# Reading a minibinder interface, swap by swap

An aspartate sits amid a helix's greasy side chains, a negative charge flanked by isoleucine, phenylalanine and leucine. It marks the site studied here, on an AraC/XylS-type helix-turn-helix domain-containing protein from Oxalobacteraceae.

Target sequence: MVYQEVAPVPALRPWLDCVWTCRAQAGATPLTHQVLPDNCIDILCQDQQDASFAVGMMTAPIHVISHGLVQTVAARFKPGAAARFFQLPLCELNDGRTDLQQLWGRDLAARLGDALWSEPLSDAQRVTILQDFLLLRLRQGARLRPAGVTEHALAAIQGAQGRVRVDGLAAQLGVSRQHLALQFRQQVGISPKLFARICRFRAASHGLKHLHGQPDWAQIALEYGYFDQSHLIHDFQDFAHSSPEAWFMHRRH

Starting binder, 63 residues: QVDISYGQARLMLFALESSPESPEEREALEEFAREFAERHGIPEEYSSAEGLRDYLEDFLARQ

Modelled complex:
């Protein structure tokens, strides 16, 4: 597998984490690999007609089998940013795939696929085509969304790396917990509590990936905002299907 | 030098056929057209939304 990430053009940086490409190497055997929740929604455009889709927020890890000579050009949205491009409650996308034809209509999705795959193009040209298309969608949006309770909650949770009490956050924003959760499911995909748990897990797993020396699990749990080691273990089981120790032993530096 | 493909030109023309429903959408579309023309070396005289559509139609017809 040849995987590359490209920084988005400046106009898309508020909305995209990256644009990425992927292809199988010639003669490569199929690989199974684990994909972990990352609080992001992706769109994948593939050179096979029936394989272009959005991937919703994941609440647990999934296993992906890659085989054949499938080429991919994809965009990863920042949390909350996908709502600008899709006109449905984003929780409807959770833990699944949704064809781009269903999201943007058959004709538009077909023409995007044609633009990406009907001619011999470089990866850089395909990245440019996808970004130009997303810029047009951004400018054509039926409405520009103003700053709202969801955007403030996202900023607070991400800025604290998930170390946020959702009840306190809702109170600070002047809304009920249930109202915040409803807005979050519609505009982000998952509840603010689950979002914060994934943020915390991602901060902890990233820190463990770069840790030098032997981990003190109780101290690490407190450092990343877990109540105790058992809480840390529980989230690693939920989001990585692994203990923190097993994750640390198999990490790549 | 213009740096677009035929498929890209067809995609942009199809997407640009939608009429903007508000002054805000029209201004946003005009901004997109300016940016697109600039990124791809399309002459400034074609950098409005209408101009860009005309340019892309002519680009496709030249082949």
């Amino acid at each position: 597998m040849v995987y590359q990430e490209v920084a988005p053009v400046p106009a898309l940086r508020p909305w995209l984490d990256c644009v990425w490409t992927c292809r199988a190497q010639a003669g490569a055997t199929p690989l199974t690999h684990q994909v972990l929740p990352d609080n992001c929604i992706d769109i994948l455009c593939q050179d096979q007609q029936d394989a272009s889709f959005a991937v919703g927020m994941m609440t647990a890890p999934i296993h992906v089998i890659s085989h054949g000579l499938v080429q991919t050009v994809a965009a990863r949205f920042k949390p909350g940013a996908a709502a600008r491009f899709f006109q449905l409650p984003l929780c409807e996308l959770n833990d699944g795939r949704t064809d781009l034809q269903q999201l943007w209509g058959r004709d538009l999705a077909a023409r995007l696929g044609d633009a990406l795959w009907s001619e011999p193009l470089s990866d850089a040209q395909r990245v440019t085509i996808l970004q130009d298309f997303l810029l047009l969608r951004l400018r054509q949006g039926a409405r520009l969304r103003p700053a709202g309770v969801t955007e403030h909650a996202l900023a607070a949770i991400q800025g604290a790396q998930g170390r946020v009490r959702v009840d306190g956050l809702a109170a600070q924003l002047g809304v009920s917990r249930q109202h915040l959760a409803l807005q979050f499911r519609q505009q982000v995909g998952i509840s603010p509590k689950l979002f914060a748990r994934i943020c915390r897990f991602r901060a902890a797993s990233h820190g463990l990936k770069h840790l030098h020396g032997q981990p003190d699990w109780a101290q690490i749990a407190l450092e990343y905002g877990y109540f105790d080691q058992s809480h840390l273990i529980h989230d690693f089981q939920d989001f990585a299907h692994s203990s923190p120790e097993a994750w640390f032993m198999h990490r790549r530096h | 030098q213009v740096d677009i493909s035929y498929g890209q030109a067809r995609l942009m023309l199809f997407a640009l056929e939608s009429s903007p429903e508000s002054p805000e959408e029209r201004e946003a579309l005009e901004e997109f057209a300016r940016e697109f023309a600039e990124r791809h070396g399309i002459p400034e005289e074609y950098s409005s939304a209408e101009g860009l559509r005309d340019y892309l139609e002519d680009f496709l017809a030249r082949q």

That aspartate is the target's D132. At the start, the binder's first helix lay across target L108, L112, A115, F133 and L136, while its second presented charged side chains to D132 and R139. A script chose the swaps, applying each set to the running best. Every structure and outcome here was computed, with the modelled interface as the basis for judgment, and nothing was measured.

## 1. F14D, L29D and F32H

The first round swapped in F14D, L29D and F32H, and scored far below the starting design. Binder F14 had rested on target D107, L108 and R111, F32 had covered L135, L136 and R139, and L29 had grazed L136. The variant could not be placed reliably on the target. Putting polar groups against those leucines was probably costly, though no single swap can be blamed.

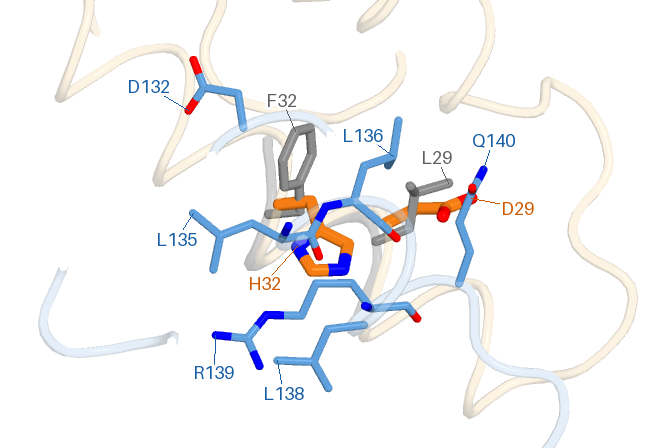
F32H and L29D overlaid on the starting pose near target L135, L136 and R139, with old side chains gray, new ones orange and target residues blue. In every panel, a dashed line is a polar contact in that particular model; the discussion ignores those that don't recur across predictions.

## 2. M12I and F14W

Together, M12I and F14W increased predicted affinity and became the running best. In the first helix, I12 gave up methionine's contact with target L136, and W14 kept only R111 of phenylalanine's partners. Binder A15 also lost its backbone hydrogen bond to Q140. These thinner contacts do not explain the gain.

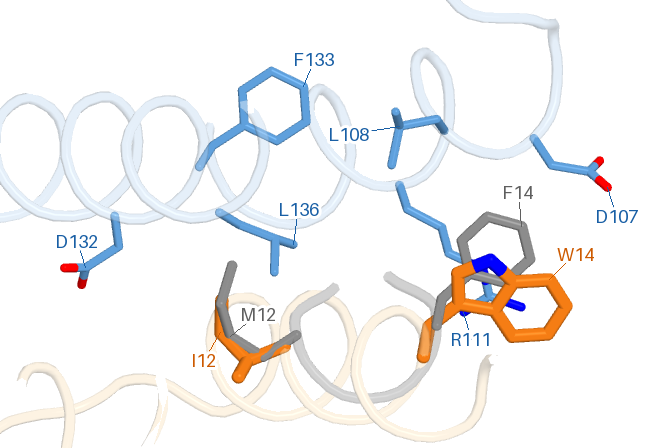
F14W and M12I with target D107, L108, R111 and L136.

## 3. Q8T, R10H and L11D

A large predicted loss followed Q8T, R10H and L11D, all in the first helix. Binder Q8 had hydrogen-bonded to target D132, R10 had formed a salt bridge with D114, and L11 had nestled against R111, A115 and F133. No dependable binding pose emerged. Burying a carboxylate in leucine's place is a plausible cause, but the other swaps also changed useful side chains.

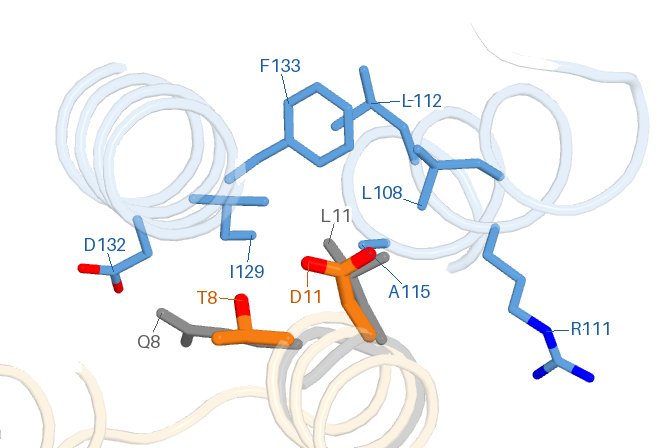
L11D and Q8T overlaid on the earlier pose, with target A115, I129, D132 and F133.

## 4. A15M

A15M scored above the running best and replaced it. Alanine, on the first helix, had touched only target L136. Methionine reached L108, F133, L136 and R137, and its backbone hydrogen-bonded to Q140. Nearby, binder I12 settled against D132 and L136, and W14 against D107. The long, flexible side chain appears to have filled hydrophobic space that alanine left empty.

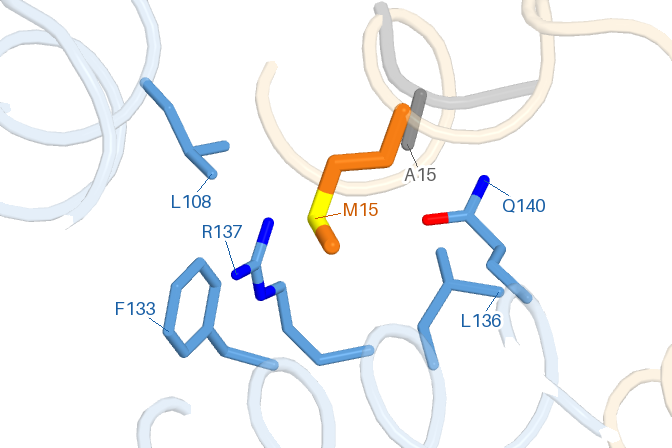
A15M among target L108, F133, L136, R137 and Q140.

## 5. L11I

Predicted affinity decreased with L11I, so leucine stayed. Both side chains touched target R111, L112, A115 and F133, and the variant even added hydrogen bonds elsewhere, although binder L29 lost touch with R139. The contacts offer no clear explanation. Isoleucine branches closer to the backbone and may fit this spot less comfortably.

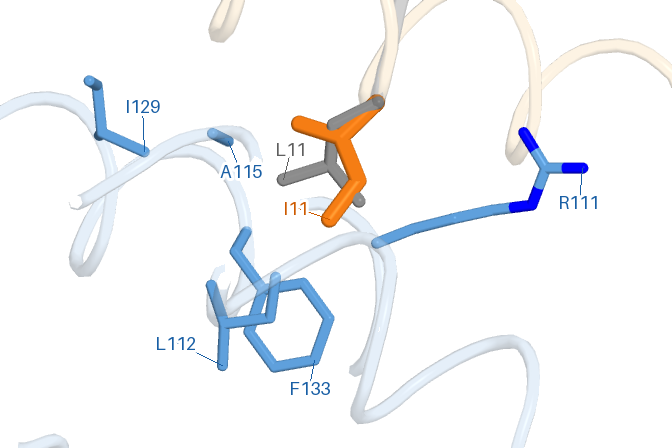
L11I with target R111, L112, A115 and F133.

## 6. F36L

F36L scored level with the running best and was not adopted. Leucine lay against target D132 from the second helix, as phenylalanine had. Binder V2 picked up contacts while I12 lost its own. An aromatic ring seems optional at position 36.

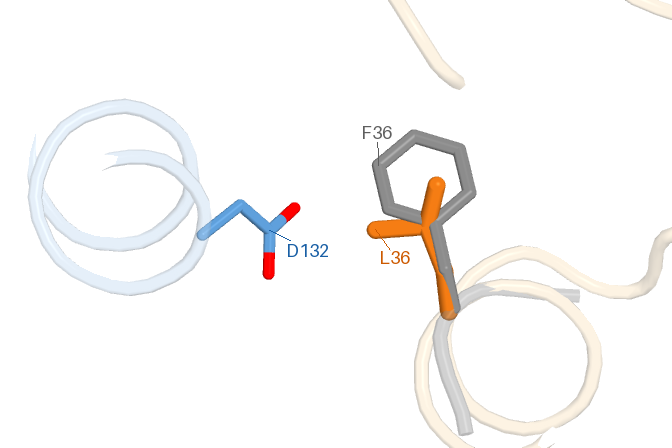
F36L beside target D132.

## 7. R39E

Reversing a charge with R39E produced a predicted loss, and arginine was retained. Binder R39, on the second helix, had formed a salt bridge with target D132, whereas glutamate found no lasting partner. The likely reason is that an acid cannot replace a positive charge beside an aspartate, and may be repelled by it.

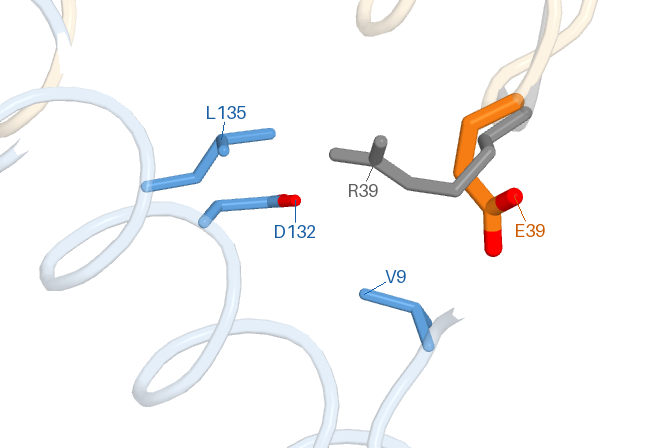
R39E near target D132 and L135.

## 8. W14Q

With W14Q, predicted affinity was essentially unchanged, and tryptophan remained. The ring had spanned target D107, L108 and R111. Glutamine touched only R111 but also hydrogen-bonded to it, perhaps making up for the lost surface.

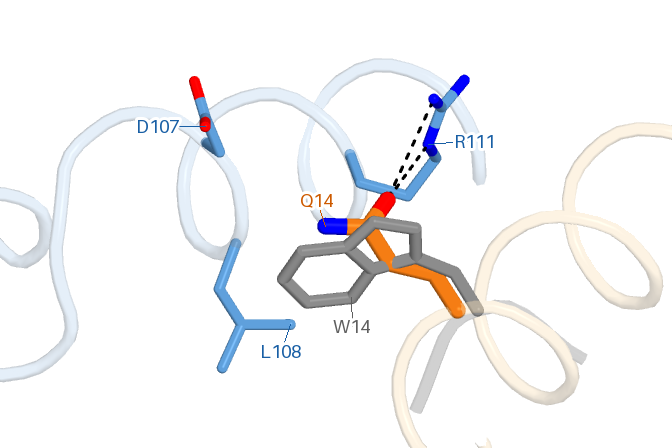
W14Q with target D107, L108 and R111.

## 9. Y6N, E31Q and F36M

The combination of Y6N, E31Q and F36M scored far below the running best. Binder position 6 lost its backbone hydrogen bond to target E119, and Q31 touched R139 without glutamate's salt bridge. M36 kept D132 and added L135, but binder L11 slipped off F133, and I12 off D132 and L136. A disturbed fit of the first helix may have mattered, though this round cannot say which swap caused it.

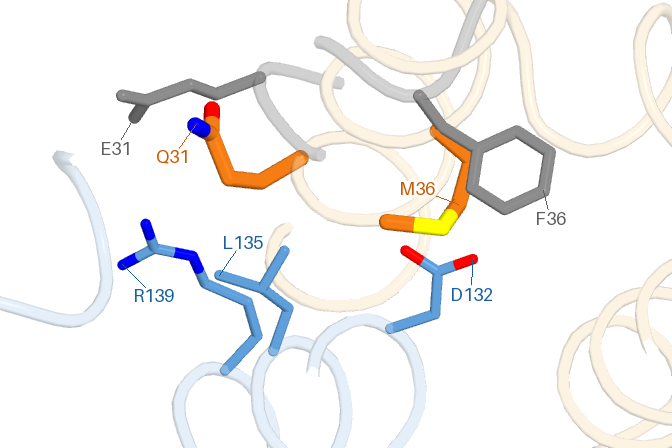
F36M and E31Q with target D132, L135 and R139.

## 10. L16W

L16W decreased predicted affinity and was dropped. Leucine, on the first helix, had sat against target L136, while tryptophan only skimmed L136 and Q140. Binder E25 and L29 also lost their contacts with Q140 and R139. The larger ring may have nudged the second helix away.

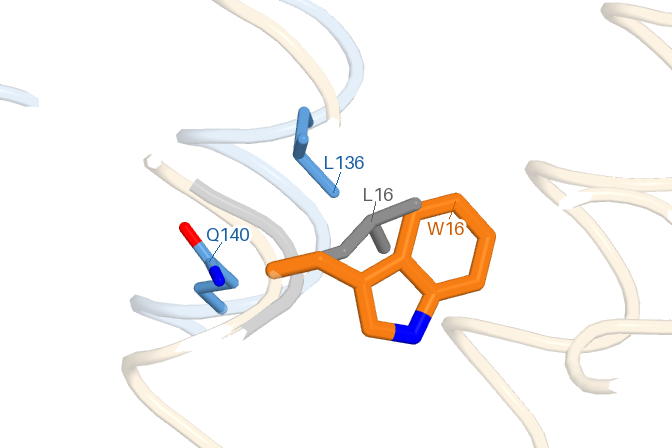
L16W beside target L136 and Q140.

## 11. E31Q

Alone, E31Q scored about the same as the running best, which stood. The binder's salt bridge to target R139 dwindled to a glancing contact at no evident cost, possibly because binder E35 was also placed to pair with that arginine. The loss in round 9 therefore probably involved Y6N, F36M or the combination.

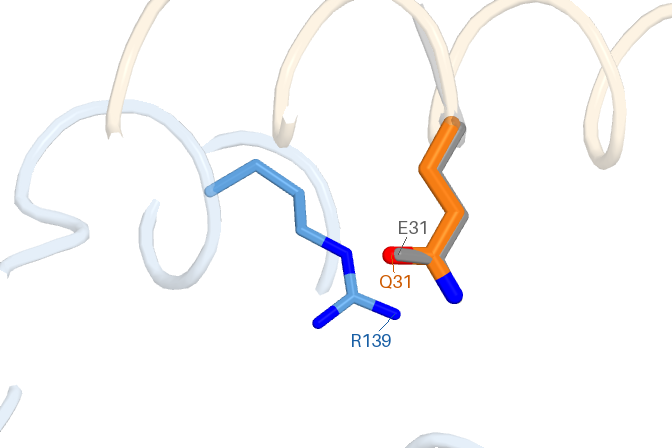
E31Q next to target R139.

## 12. W14G, E24I and F32M

Predicted affinity fell steeply with W14G, E24I and F32M. Glycine kept only a trace of tryptophan's contact with target R111, and I24 lost glutamate's contact with L144. M32 held L136 and R139 but missed L135. Binder L16, E25 and L29 lost contacts too. Reduced packing along both helices, and glycine's tendency to loosen a helix, could each have contributed.

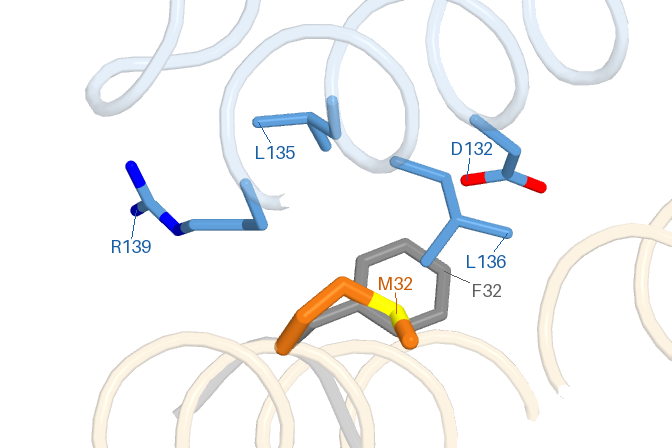
F32M with target L135, L136 and R139.

## 13. M15I, E25H and H40Q

M15I, E25H and H40Q brought a large predicted loss. Binder I15 still touched target L108 and L136 but no longer reached F133 or R137, and its backbone bond to Q140 vanished. H25 kept glutamate's contact with Q140, while Q40 lost histidine's hydrogen bond to D132. The result fits a need for reach at position 15, although the loss at D132 may have counted as well.

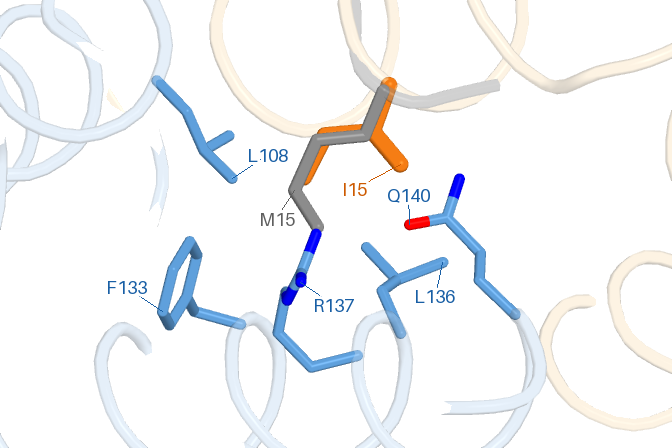
M15I with target L108, F133, L136, R137 and Q140.

## 14. I4L, Q8N and D58R

I4L, Q8N and D58R delivered a predicted gain, and all were carried into the new running best. Binder N8, though shorter than glutamine, preserved the contact with target I129 and the hydrogen bond to D132. Positions 4, in the opening loop, and 58, in the third helix, had no persistent target contact before or after. However, binder V2 now lay against Q125 and T128, and the backbone of D3 hydrogen-bonded to Q125. A better-seated N-terminus may explain the gain, but no swap can be credited individually.

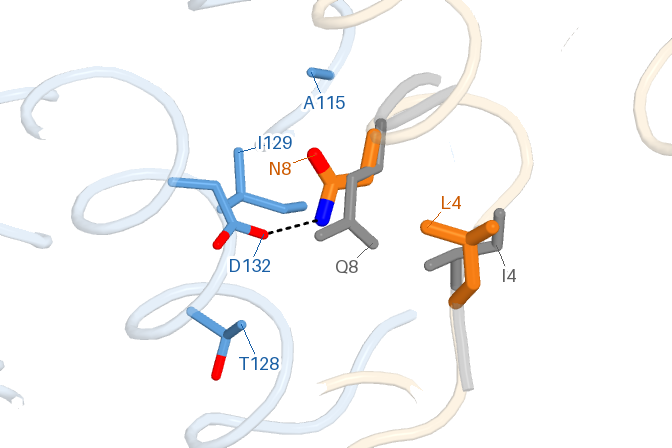
Q8N and I4L with target T128, I129 and D132.

## 15. L29M and E31D

The pair L29M and E31D left predicted affinity about where it was, and neither was kept. On the second helix, M29 turned leucine's light contacts with target L136, R139 and Q140 into firmer packing, while the shorter D31 lost the salt bridge to R139. The effects may have cancelled, or both may have been small.

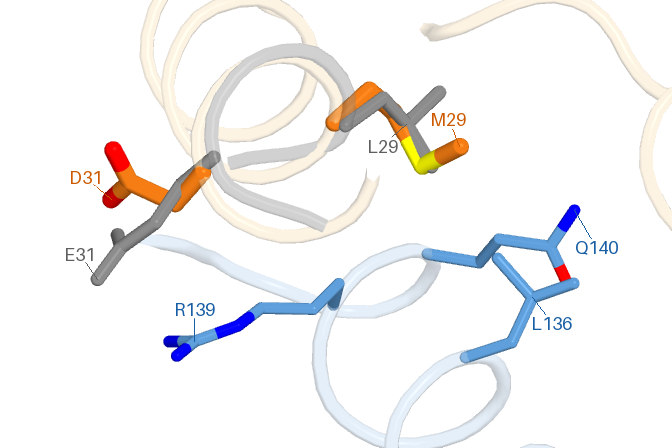
L29M and E31D with target L136, R139 and Q140.

## 16. I12F and W14E

Swapping in I12F and W14E sent the design far below the running best. Binder F12 stayed on target D132 but traded L136 for F133. E14 formed a salt bridge with R111 while losing D107 and L108, and binder R10 lost its salt bridge to D114. The bulky ring may have shifted the helix, or the new acid may have sat poorly near D107.

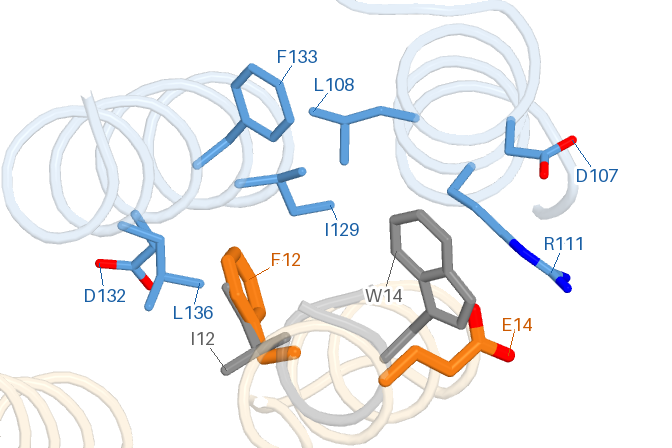
I12F and W14E with target D107, R111, D132, F133 and L136.

## 17. W14Y

W14Y scored on a par with the running best, so tryptophan stayed. Tyrosine kept target L108 and R111 and let go of D107. Together with the glutamine result, this suggests that binder position 14 accepts varied neutral side chains able to lie along R111.

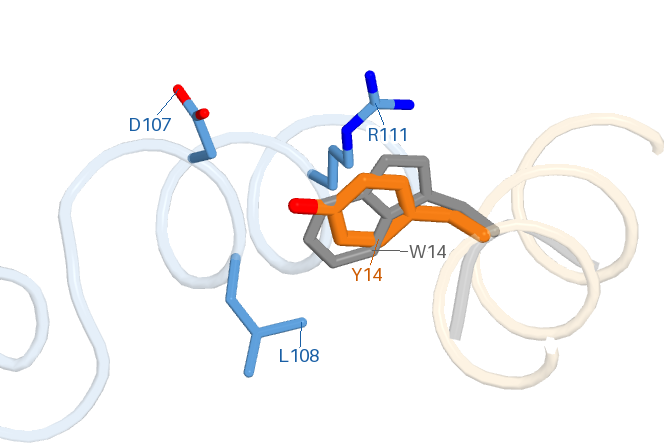
W14Y with target D107, L108 and R111.

## 18. N8V and L29A

N8V and L29A sharply decreased predicted affinity. Valine still touched target I129, but its side chain could not hydrogen-bond to D132, and the contacts of binder V2 and D3 disappeared. A29 no longer reached the target and may also have weakened the binder's own core. Either swap could account for the loss.

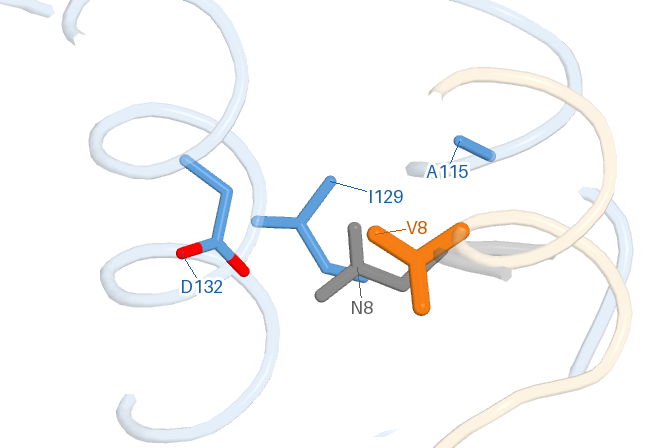
N8V with target A115, I129 and D132.

## What this target wants

The best design overall came from round 14 and carried I4L, Q8N, M12I, F14W, A15M and D58R. It scored far above the start, with a confidently predicted interface.

Final binder: QVDLSYGNARLILWMLESSPESPEEREALEEFAREFAERHGIPEEYSSAEGLRDYLERFLARQ

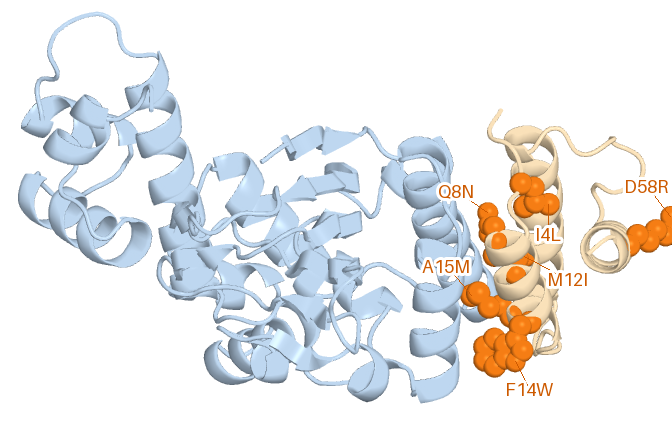
The final complex, with the target pale blue, the binder pale orange and side chains that differ from the start as orange spheres.

The predictions favor a closely fitted hydrophobic face on the binder's first helix. That means leucine at 11 against target L112, A115 and F133, methionine at 15 reaching L108, F133 and L136, and leucine at 16 on L136. Binder I12 and F32 add further cover over L136, though neither was tested alone.

Around target D132, they favor a positive charge at binder position 39, with hydrogen-bond donors at 8 and 40 supported less directly. Binder R10 paired with D114, and E31 and E35 with R139, although the charge at 31 was dispensable. There was also latitude at 14, for tryptophan, tyrosine or glutamine, and at 36, for phenylalanine or leucine.

The clearest things to avoid are isoleucine at 11, tryptophan at 16 and an acid at 39. Acids on the hydrophobic face and glycine at 14 also look risky, but they appeared only alongside other swaps.